# Reshaping a nanobody against a LytTR-type domain

The surface this nanobody covers is a patchwork of helices, loops and a short stretch of strand, where tyrosines lie among charged side chains. It belongs to an HTH LytTR-type domain-containing protein from Bacillota.

Target sequence: MKYYKEVFKKRIAVKVKRQHRYLEINDIMYVESDKHVLNIHLKDSRVIQTTEKLSELEKTINSKRFIRCYQSYLVNMDYIKDAKTDFILSNDIRIPIRVRGRKEIIERYHKYYSAERMNDHL

Starting nanobody: QVQLVESGGGLVRPGGSLRLSCAASGSLSSFVVVGWYRQAPGKQRELVARIVGQFFKGYADSVKGRFTISRDNAKNAVYLQMNSLKPEDTAVYYCNAGYNRRADDSYWGQGTQVTVSS

Here is the predicted structure of the unmutated complex.
Amino acid sequence: MKYYKEVFKKRIAVKVKRQHRYLEINDIMYVESDKHVLNIHLKDSRVIQTTEKLSELEKTINSKRFIRCYQSYLVNMDYIKDAKTDFILSNDIRIPIRVRGRKEIIERYHKYYSAERMNDHL
Amino acid sequence: QVQLVESGGGLVRPGGSLRLSCAASGSLSSFVVVGWYRQAPGKQRELVARIVGQFFKGYADSVKGRFTISRDNAKNAVYLQMNSLKPEDTAVYYCNAGYNRRADDSYWGQGTQVTVSS
């Protein structure tokens, strides 16, 4: 088996202005629910807006790398550089972690980041 | 756009020590993964050590106990302290940093030569 772990790619369809757009889930940094819209924040700083519900988008993404750390936030753990009372992302955005169950959420992040199967083979 | 520049390589006798430095032109604190790789002539580039997130360090088995990776976000630098050097450690050493745990959009330095020879 090679040293480098293969990066799993998955595209999802998202409804944007009455059309479907396809997004690679690896490019999604986090999703924010803001009243009547979802803001999908991509790694290149673009924001894709959709009127889908956050719970439905979470099901469509269907990835253990994404964590619902707060009612209005779904975060791709690949972009979390630190965890305190909030998650701190690579672009320094701070996402709150709900108080109830906070310890378990932080433990899930630590377990994800300490897993040996993330060794690089480059 | 970030540039990484390695320094501190050189010629050293077996059992000696070297400290490699990697300077980043941008904010190092934004990287989720920082690390050191090495490539000997005719061989594949291999991971030597990395820091994932703030505290999770990993080392190749061949260097465990002899090498120590560290990062100093205030100085925008990553270091590799290499002790008890062996001829097998001879390689070009590359700094690498990425904005996500997958390191699929990572940056590479140009490399610094480390030669361990009698």
């Amino acid at each position: 088996m090679k040293y480098y772990k293969e990066v799993f790619k998955k595209r999802i369809a998202v409804k944007v202005k009455r059309q479907h757009r396809y997004l690679e889930i690896n490019d999604i940094m986090y999703v924010e629910s803001d009243k009547h819209v979802l803001n999908i924040h991509l790694k290149d700083s673009r924001v894709i807006q959709t009127t889908e519900k956050l719970s439905e988008l979470e099901k469509t993404i269907n990835s253990k790398r994404f964590i619902r750390c707060y009612q209005s936030y779904l975060v791709n753990m690949d972009y979390i550089k630190d965890a305190k009372t909030d998650f701190i992302l690579s672009n320094d955005i701070r996402i709150p972690i709900r108080v109830r169950g906070r310890k378990e959420i932080i433990e899930r992040y630590h377990k994800y980041y300490s897993a040996e199967r993330m060794n690089d083979h480059l | 756009q970030v540039q990484l520049v390695e320094s501190g390589g050189g010629l050293v006798r077996p059992g000696g020590s070297l400290r490699l430095s990697c300077a980043a032109s941008g904010s190092l604190s934004s990287f989720v993964v920082v690390g050191w790789y090495r490539q000997a002539p005719g061989k594949q580039r291999e991971l030597v050590a990395r820091i994932v997130g703030q505290f999770f360090k990993g080392y190749a088995d061949s260097v465990k106990g002899r090498f120590t990776i560290s990062r100093d976000n205030a100085k925008n630098a990553v270091y590799l302290q290499m002790n008890s050097l062996k001829p097998e450690d001879t390689a070009v050493y590359y700094c690498n940093a990425g904005y996500n745990r997958r390191a699929d959009d990572s940056y590479w330095g140009q490399g610094t030569q480390v030669t361990v020879s009698s």

All structures and effects here come from computation, with none measured by experiment. Numbering runs sequentially along each chain and follows no antibody scheme. Replacements are always in the nanobody, and each variant is built on and compared with the best design so far, called the reference.

## 1. p.Arg101Lys

Arg101 in CDR3 packs against target Asp78, Tyr112 and Tyr113 and hydrogen-bonds to the target's backbone. Does lysine weaken or strengthen binding?

Prediction: Neither; it holds steady, and arginine stays.

Lysine keeps the packing and the backbone pairing with Asp78. It trades hydrogen bonds to target Tyr112 and Ala115 for a salt bridge with Glu116, apparently an even exchange.

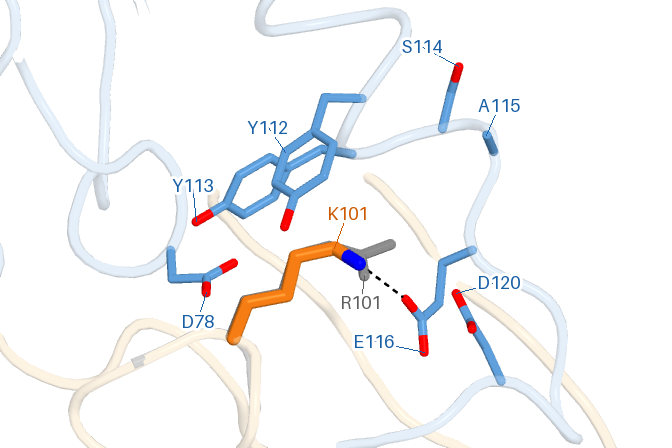
Position 101 with the old arginine in gray, the new lysine in orange and target residues, including Asp78, Tyr113 and Glu116, in blue. The close-ups each come from a single predicted structure, whose polar contacts are dashed; only those that persist from model to model count as bonds in the text.

## 2. p.Phe55Trp and p.Phe56Ile

In CDR2, Phe55 has no stable contact, while Phe56 rests on target His110, Tyr113 and Ser114. Would this variant bind less well than the reference?

Prediction: No, it would bind better, and both replacements are carried forward.

Trp55 grazes target Asp82 and His110, Ile56 packs only against His110, and nanobody Val32 gains contact with target Ile80. The loop may sit more comfortably, but neither replacement can be credited alone.

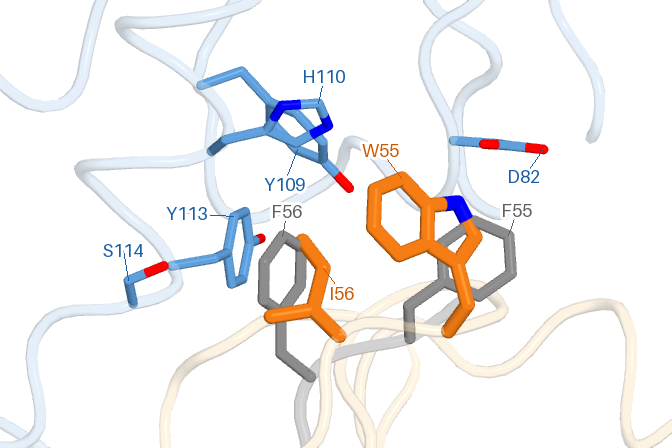
p.Phe55Trp and p.Phe56Ile beside target Asp82, His110 and Tyr113.

## 3. p.Gly53Arg

Gly53 in CDR2 only brushes target Lys81 and Tyr109. Does arginine improve complementarity?

Prediction: No, binding worsens sharply, so glycine stays.

The variant has no reliable docked position. There is probably no room for a side chain here, or the loop needs a backbone shape that favors glycine.

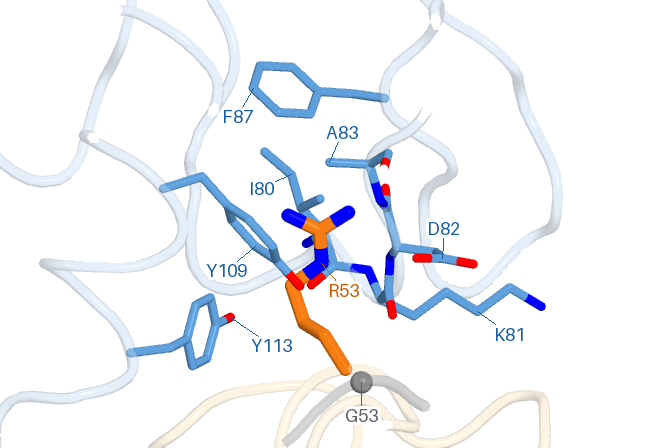
p.Gly53Arg laid onto the reference pose, near target Lys81 and Tyr109.

## 4. p.Ala103Gln

Ala103 in CDR3 lies against target Tyr4. With glutamine here, would the nanobody hold on more firmly?

Prediction: No, less firmly, and the reference stands.

Glutamine finds no lasting partner, and neighboring Arg102 loses touch with target Val7. A small methyl group seems to suit the tyrosine better than a longer, polar chain.

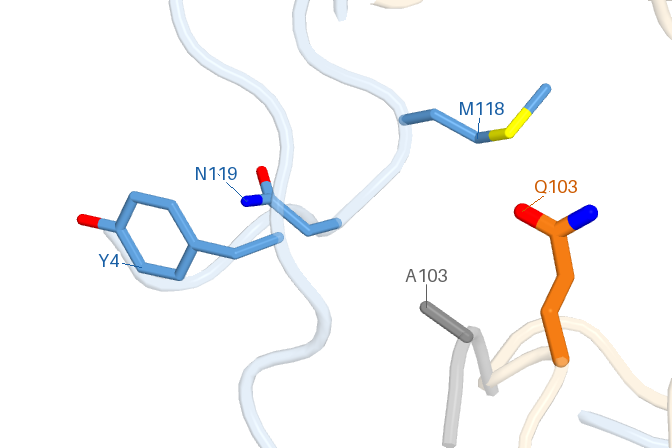
p.Ala103Gln with target Tyr4, Met118 and Asn119.

## 5. p.Val52Ala

Val52 in CDR2 packs against target Tyr113. Does alanine weaken or strengthen binding?

Prediction: It strengthens binding, and this variant becomes the reference.

Alanine still reaches Tyr113, and nanobody Ile56 now meets target Ser114, although Arg102 loses target Val7. Trimming the side chain may let CDR2 settle closer to the helix.

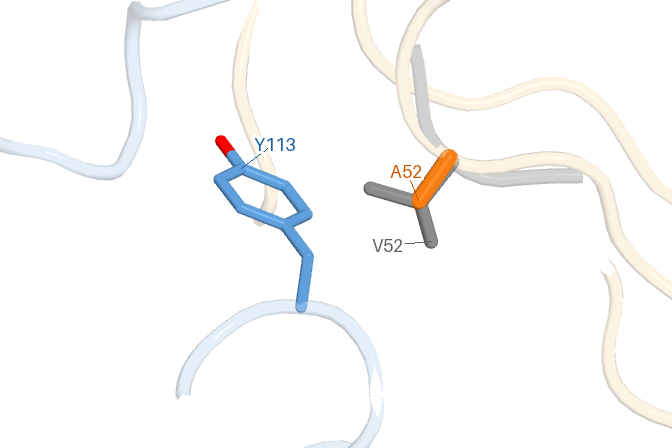
p.Val52Ala next to target Tyr113.

## 6. p.Tyr99Arg

Tyr99 in CDR3 hydrogen-bonds through its backbone to target Ser90. Would the arginine variant bind less well than the reference?

Prediction: Yes, less well, so tyrosine remains.

Arg99 only skims target Tyr79 and Ser90. The hydrogen bond disappears, as does the salt bridge from nanobody Asp105 to target Lys43. The aromatic ring may help hold CDR3 in shape.

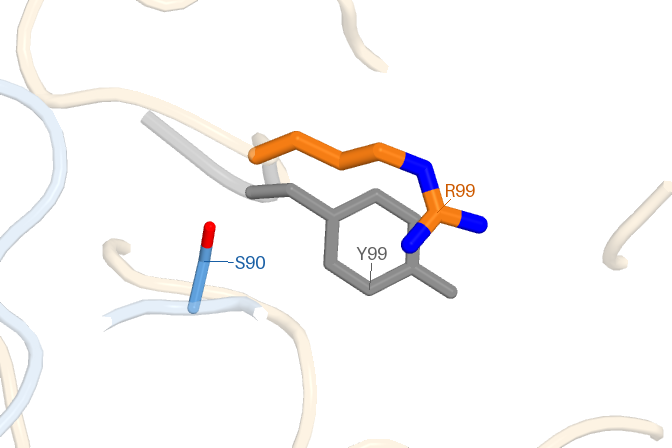
p.Tyr99Arg beside target Ser90.

## 7. p.Ala52Trp

Ala52 in the reference sits against target Tyr113. Does tryptophan improve the fit?

Prediction: No, binding worsens, and alanine is kept.

Tryptophan also packs on Tyr113, but nanobody Ile56 loses both that residue and target Ser114. The large ring probably props the loop away, consistent with alanine outperforming valine.

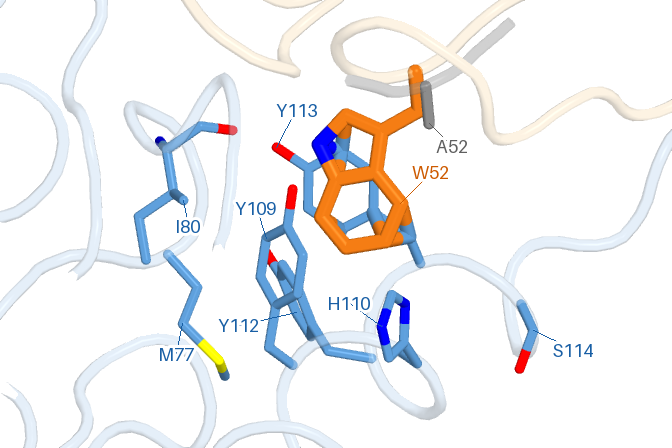
p.Ala52Trp among target Tyr109, His110, Tyr113 and Ser114.

## 8. p.Val32Trp

Val32 in CDR1 nestles among target Tyr79, Ile80, Lys81 and Tyr113. Would tryptophan give a firmer hold?

Prediction: No, a far weaker one, and valine stays.

No convincing pose emerges. Valine is already closely surrounded, so tryptophan most likely overfills the space.

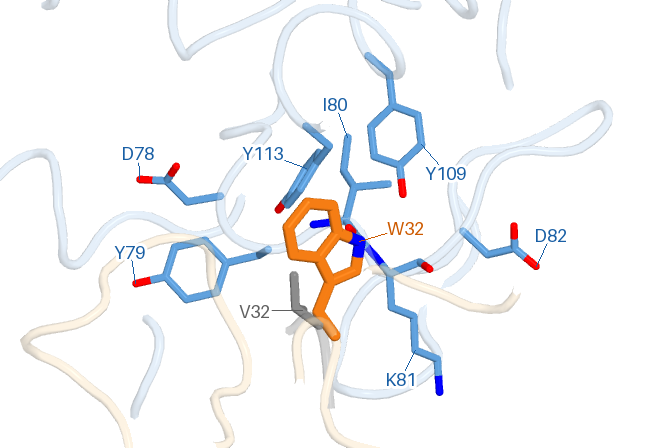
p.Val32Trp laid onto the reference pose, with target Tyr79, Ile80, Lys81 and Tyr113.

## 9. p.Arg101Val

Arg101 lies along target Asp78, Tyr112 and Tyr113, hydrogen-bonding to the backbone of Tyr112, Ala115 and Glu116. Does valine weaken or strengthen binding?

Prediction: It weakens binding, so the reference is unchanged.

Valine still meets Asp78 and Tyr113, but loses Tyr112 and the side-chain hydrogen bonds, and the nanobody shifts. Since lysine is tolerated, length and a positive tip seem to matter.

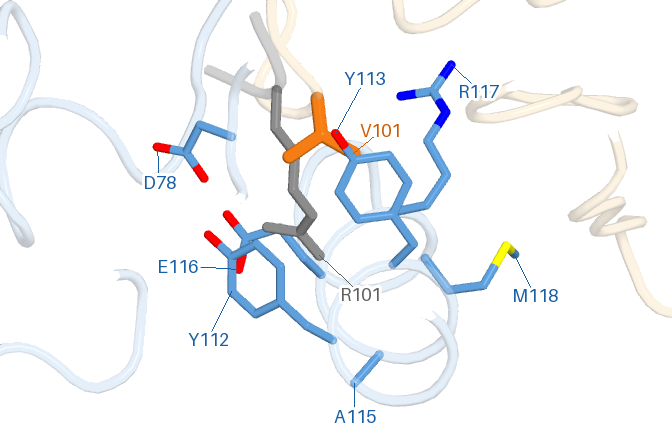
p.Arg101Val with target Asp78, Tyr112, Tyr113 and Glu116.

## 10. p.Asn100Ser

Asn100 in CDR3 packs against target Asp78 and Tyr79. Would the serine variant bind less well than the reference?

Prediction: No, about as well; asparagine is retained.

Serine touches the same residues, and nanobody Arg102 gains a salt bridge with Asp78 without any clear benefit. Either small polar side chain appears adequate.

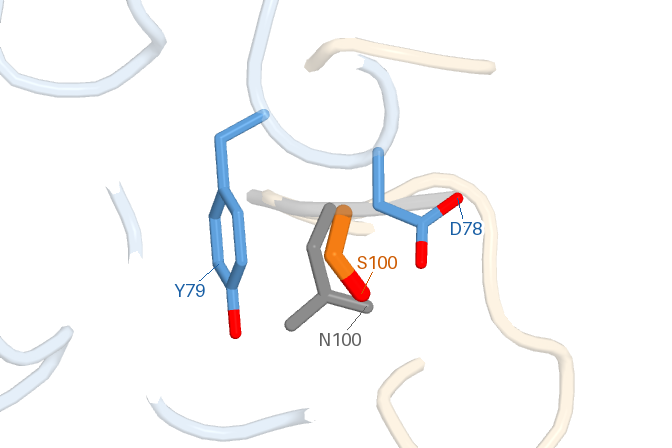
p.Asn100Ser against target Asp78 and Tyr79.

## 11. p.Arg50Tyr

Arg50 in CDR2 hydrogen-bonds to the backbone of target Ala115 and sits near the like charge of target Arg117. Does tyrosine improve complementarity?

Prediction: Yes, binding improves, and Tyr50 joins the reference.

Tyrosine hydrogen-bonds to the backbone of target Tyr113, Ser114 and Ala115 and packs against Ala115 and Met118. Nanobody Val33 also reaches Tyr113. The gain plausibly comes from relieving repulsion while adding a ring for packing and a hydroxyl for bonding.

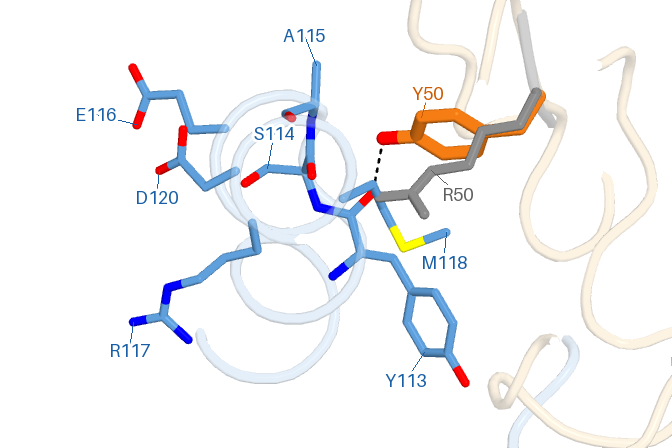
p.Arg50Tyr alongside target Tyr113, Ala115, Arg117 and Met118.

## 12. p.Ser29Asp

Ser29 in CDR1 makes a backbone hydrogen bond to target Lys81. With aspartate, would the nanobody grip more firmly?

Prediction: No, about as firmly as before, so serine stays.

The bond survives, as expected for one made by the backbone. The new negative charge forms no salt bridge with the lysine.

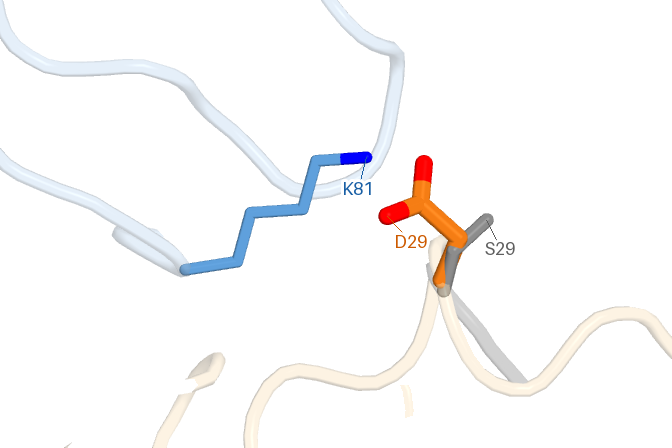
p.Ser29Asp near target Lys81.

## 13. p.Ser30Ala and p.Tyr59Glu

Ser30 in CDR1 grazes target Lys81 and Ser90, and Tyr59 in CDR2 grazes target Ala115 and Asn119. Does replacing both weaken or strengthen binding?

Prediction: Neither; binding is level, and the pair is not adopted.

The new residues make the same glancing contacts, suggesting that both positions lie at the rim of the interface.

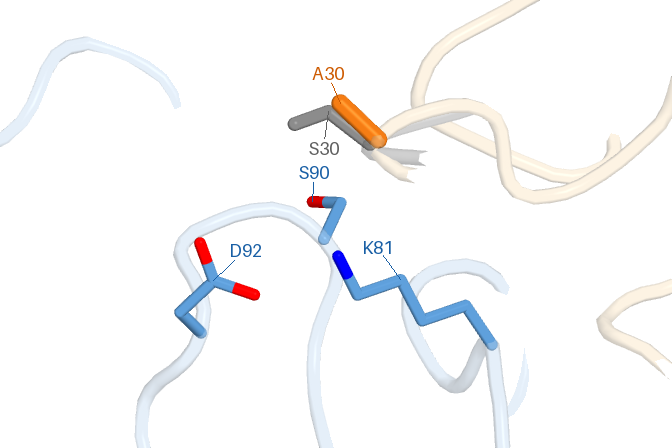
p.Ser30Ala with target Lys81, Ser90 and Asp92.

## 14. p.Arg102Tyr and p.Ala103Met

Arg102 in CDR3 contacts target Val7 and Asn26 and forms a salt bridge with Asp78, despite the like charge of nearby target Lys43. Ala103 rests on target Tyr4. Would this variant bind less well than the reference?

Prediction: Yes, less well, and both replacements are dropped.

Tyr102 hydrogen-bonds to target Asn26, Arg65 and Asp78, while Met103 trades Tyr4 for target Tyr3 and Lys5. The lost salt bridge or the extra bulk at 103 could be responsible; this variant cannot separate them.

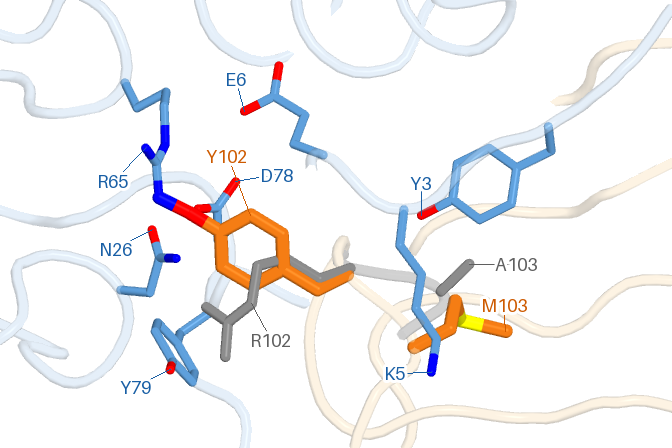
p.Arg102Tyr and p.Ala103Met with target Tyr3, Lys5, Asn26, Arg65 and Asp78.

## 15. p.Gly53Glu

Gly53 remains in light contact with target Lys81 and Tyr109. Does glutamate improve complementarity?

Prediction: No, binding becomes much worse, and glycine is kept.

The nanobody has no dependable pose. With both charges faring badly, space or backbone geometry is a likelier cause than electrostatics.

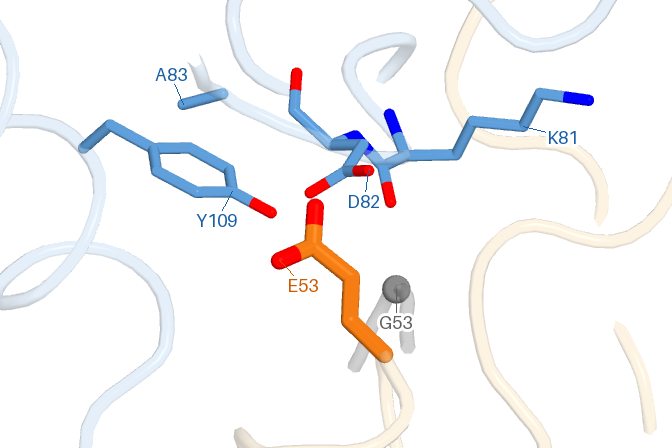
p.Gly53Glu laid onto the reference pose, near target Lys81, Asp82 and Tyr109.

## 16. p.Tyr99Phe

Tyr99 meets target Ser90 through a backbone hydrogen bond. Would phenylalanine make the hold firmer?

Prediction: No, it is about as firm, and the reference stands.

The bond persists. The hydroxyl looks dispensable, while the earlier arginine result suggests that the ring is useful.

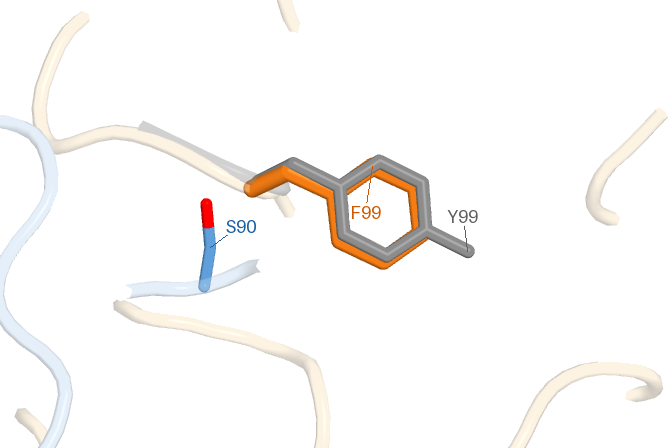
p.Tyr99Phe beside target Ser90.

## 17. p.Asn100His

Asn100 still rests against target Asp78 and Tyr79. Does histidine weaken or strengthen binding?

Prediction: It weakens binding, so asparagine remains.

Histidine touches the same partners, so the contacts do not explain the decline. Its ring may fit less easily than asparagine or serine.

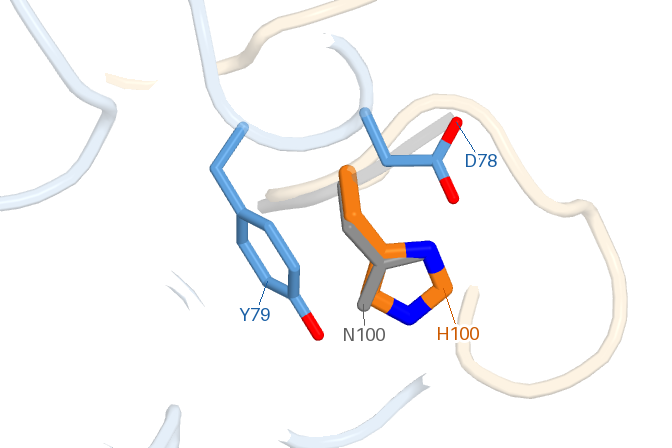
p.Asn100His against target Asp78 and Tyr79.

## 18. p.Gly53Ser and p.Tyr59Leu

Gly53 brushes target Lys81 and Tyr109, and Tyr59 brushes target Ala115 and Asn119. Would this variant bind less well than the reference?

Prediction: Yes, far less well, and neither replacement is kept.

Ser53 also grazes target Asp82, while Leu59 has no stable contact. The pose shifts, and nanobody Tyr50 loses its hydrogen bonds to target Ser114 and Ala115. Earlier results at both positions cast suspicion on Ser53, though it is not tested alone.

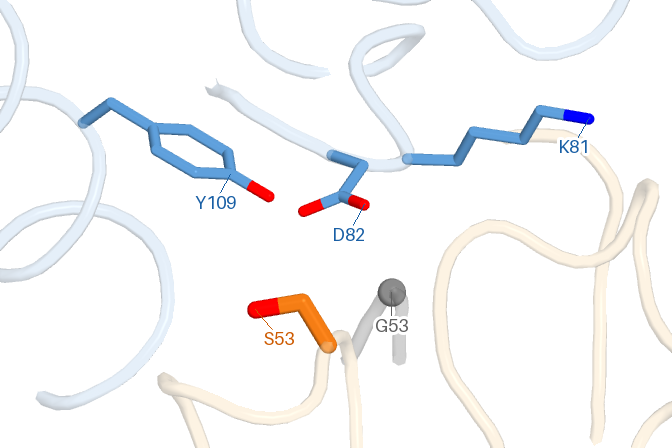
p.Gly53Ser with target Lys81, Asp82 and Tyr109.

## The resulting design

The best design is variant 11, carrying p.Arg50Tyr, p.Val52Ala, p.Phe55Trp and p.Phe56Ile, all in CDR2. It is predicted to bind far better than the starting nanobody, with a confidently modelled interface.

Final nanobody: QVQLVESGGGLVRPGGSLRLSCAASGSLSSFVVVGWYRQAPGKQRELVAYIAGQWIKGYADSVKGRFTISRDNAKNAVYLQMNSLKPEDTAVYYCNAGYNRRADDSYWGQGTQVTVSS

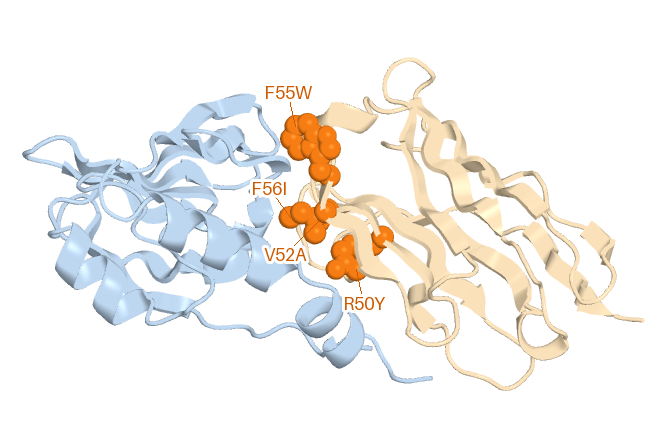
The final complex, with the target in pale blue, the nanobody in pale orange and side chains that differ from the start as orange spheres.

## What this target wants

The predictions favor a close fit around target Tyr113, which nanobody Val32, Val33, Ala52, Ile56 and Arg101 all touch. Compact nonpolar side chains suit positions 32 and 52, and glycine suits 53. Position 50 does better with tyrosine, which bonds to the target's backbone, than with a positive charge near target Arg117. Trp55 and Ile56 are favored as a pair.

Around target Asp78, the predictions favor a small polar residue at nanobody position 100 and a long, positive one at 101, along with an aromatic ring at 99 and alanine at 103. Arg102 and Asp105 supply salt bridges to target Asp78 and Lys43, though neither is tested alone. Positions 29, 30 and 59 appear more forgiving.

The main thing to avoid, by these predictions, is added bulk where the fit is already close: tryptophan at 32 or 52, histidine at 100, longer chains at 103 and, most consistently, a side chain in place of Gly53.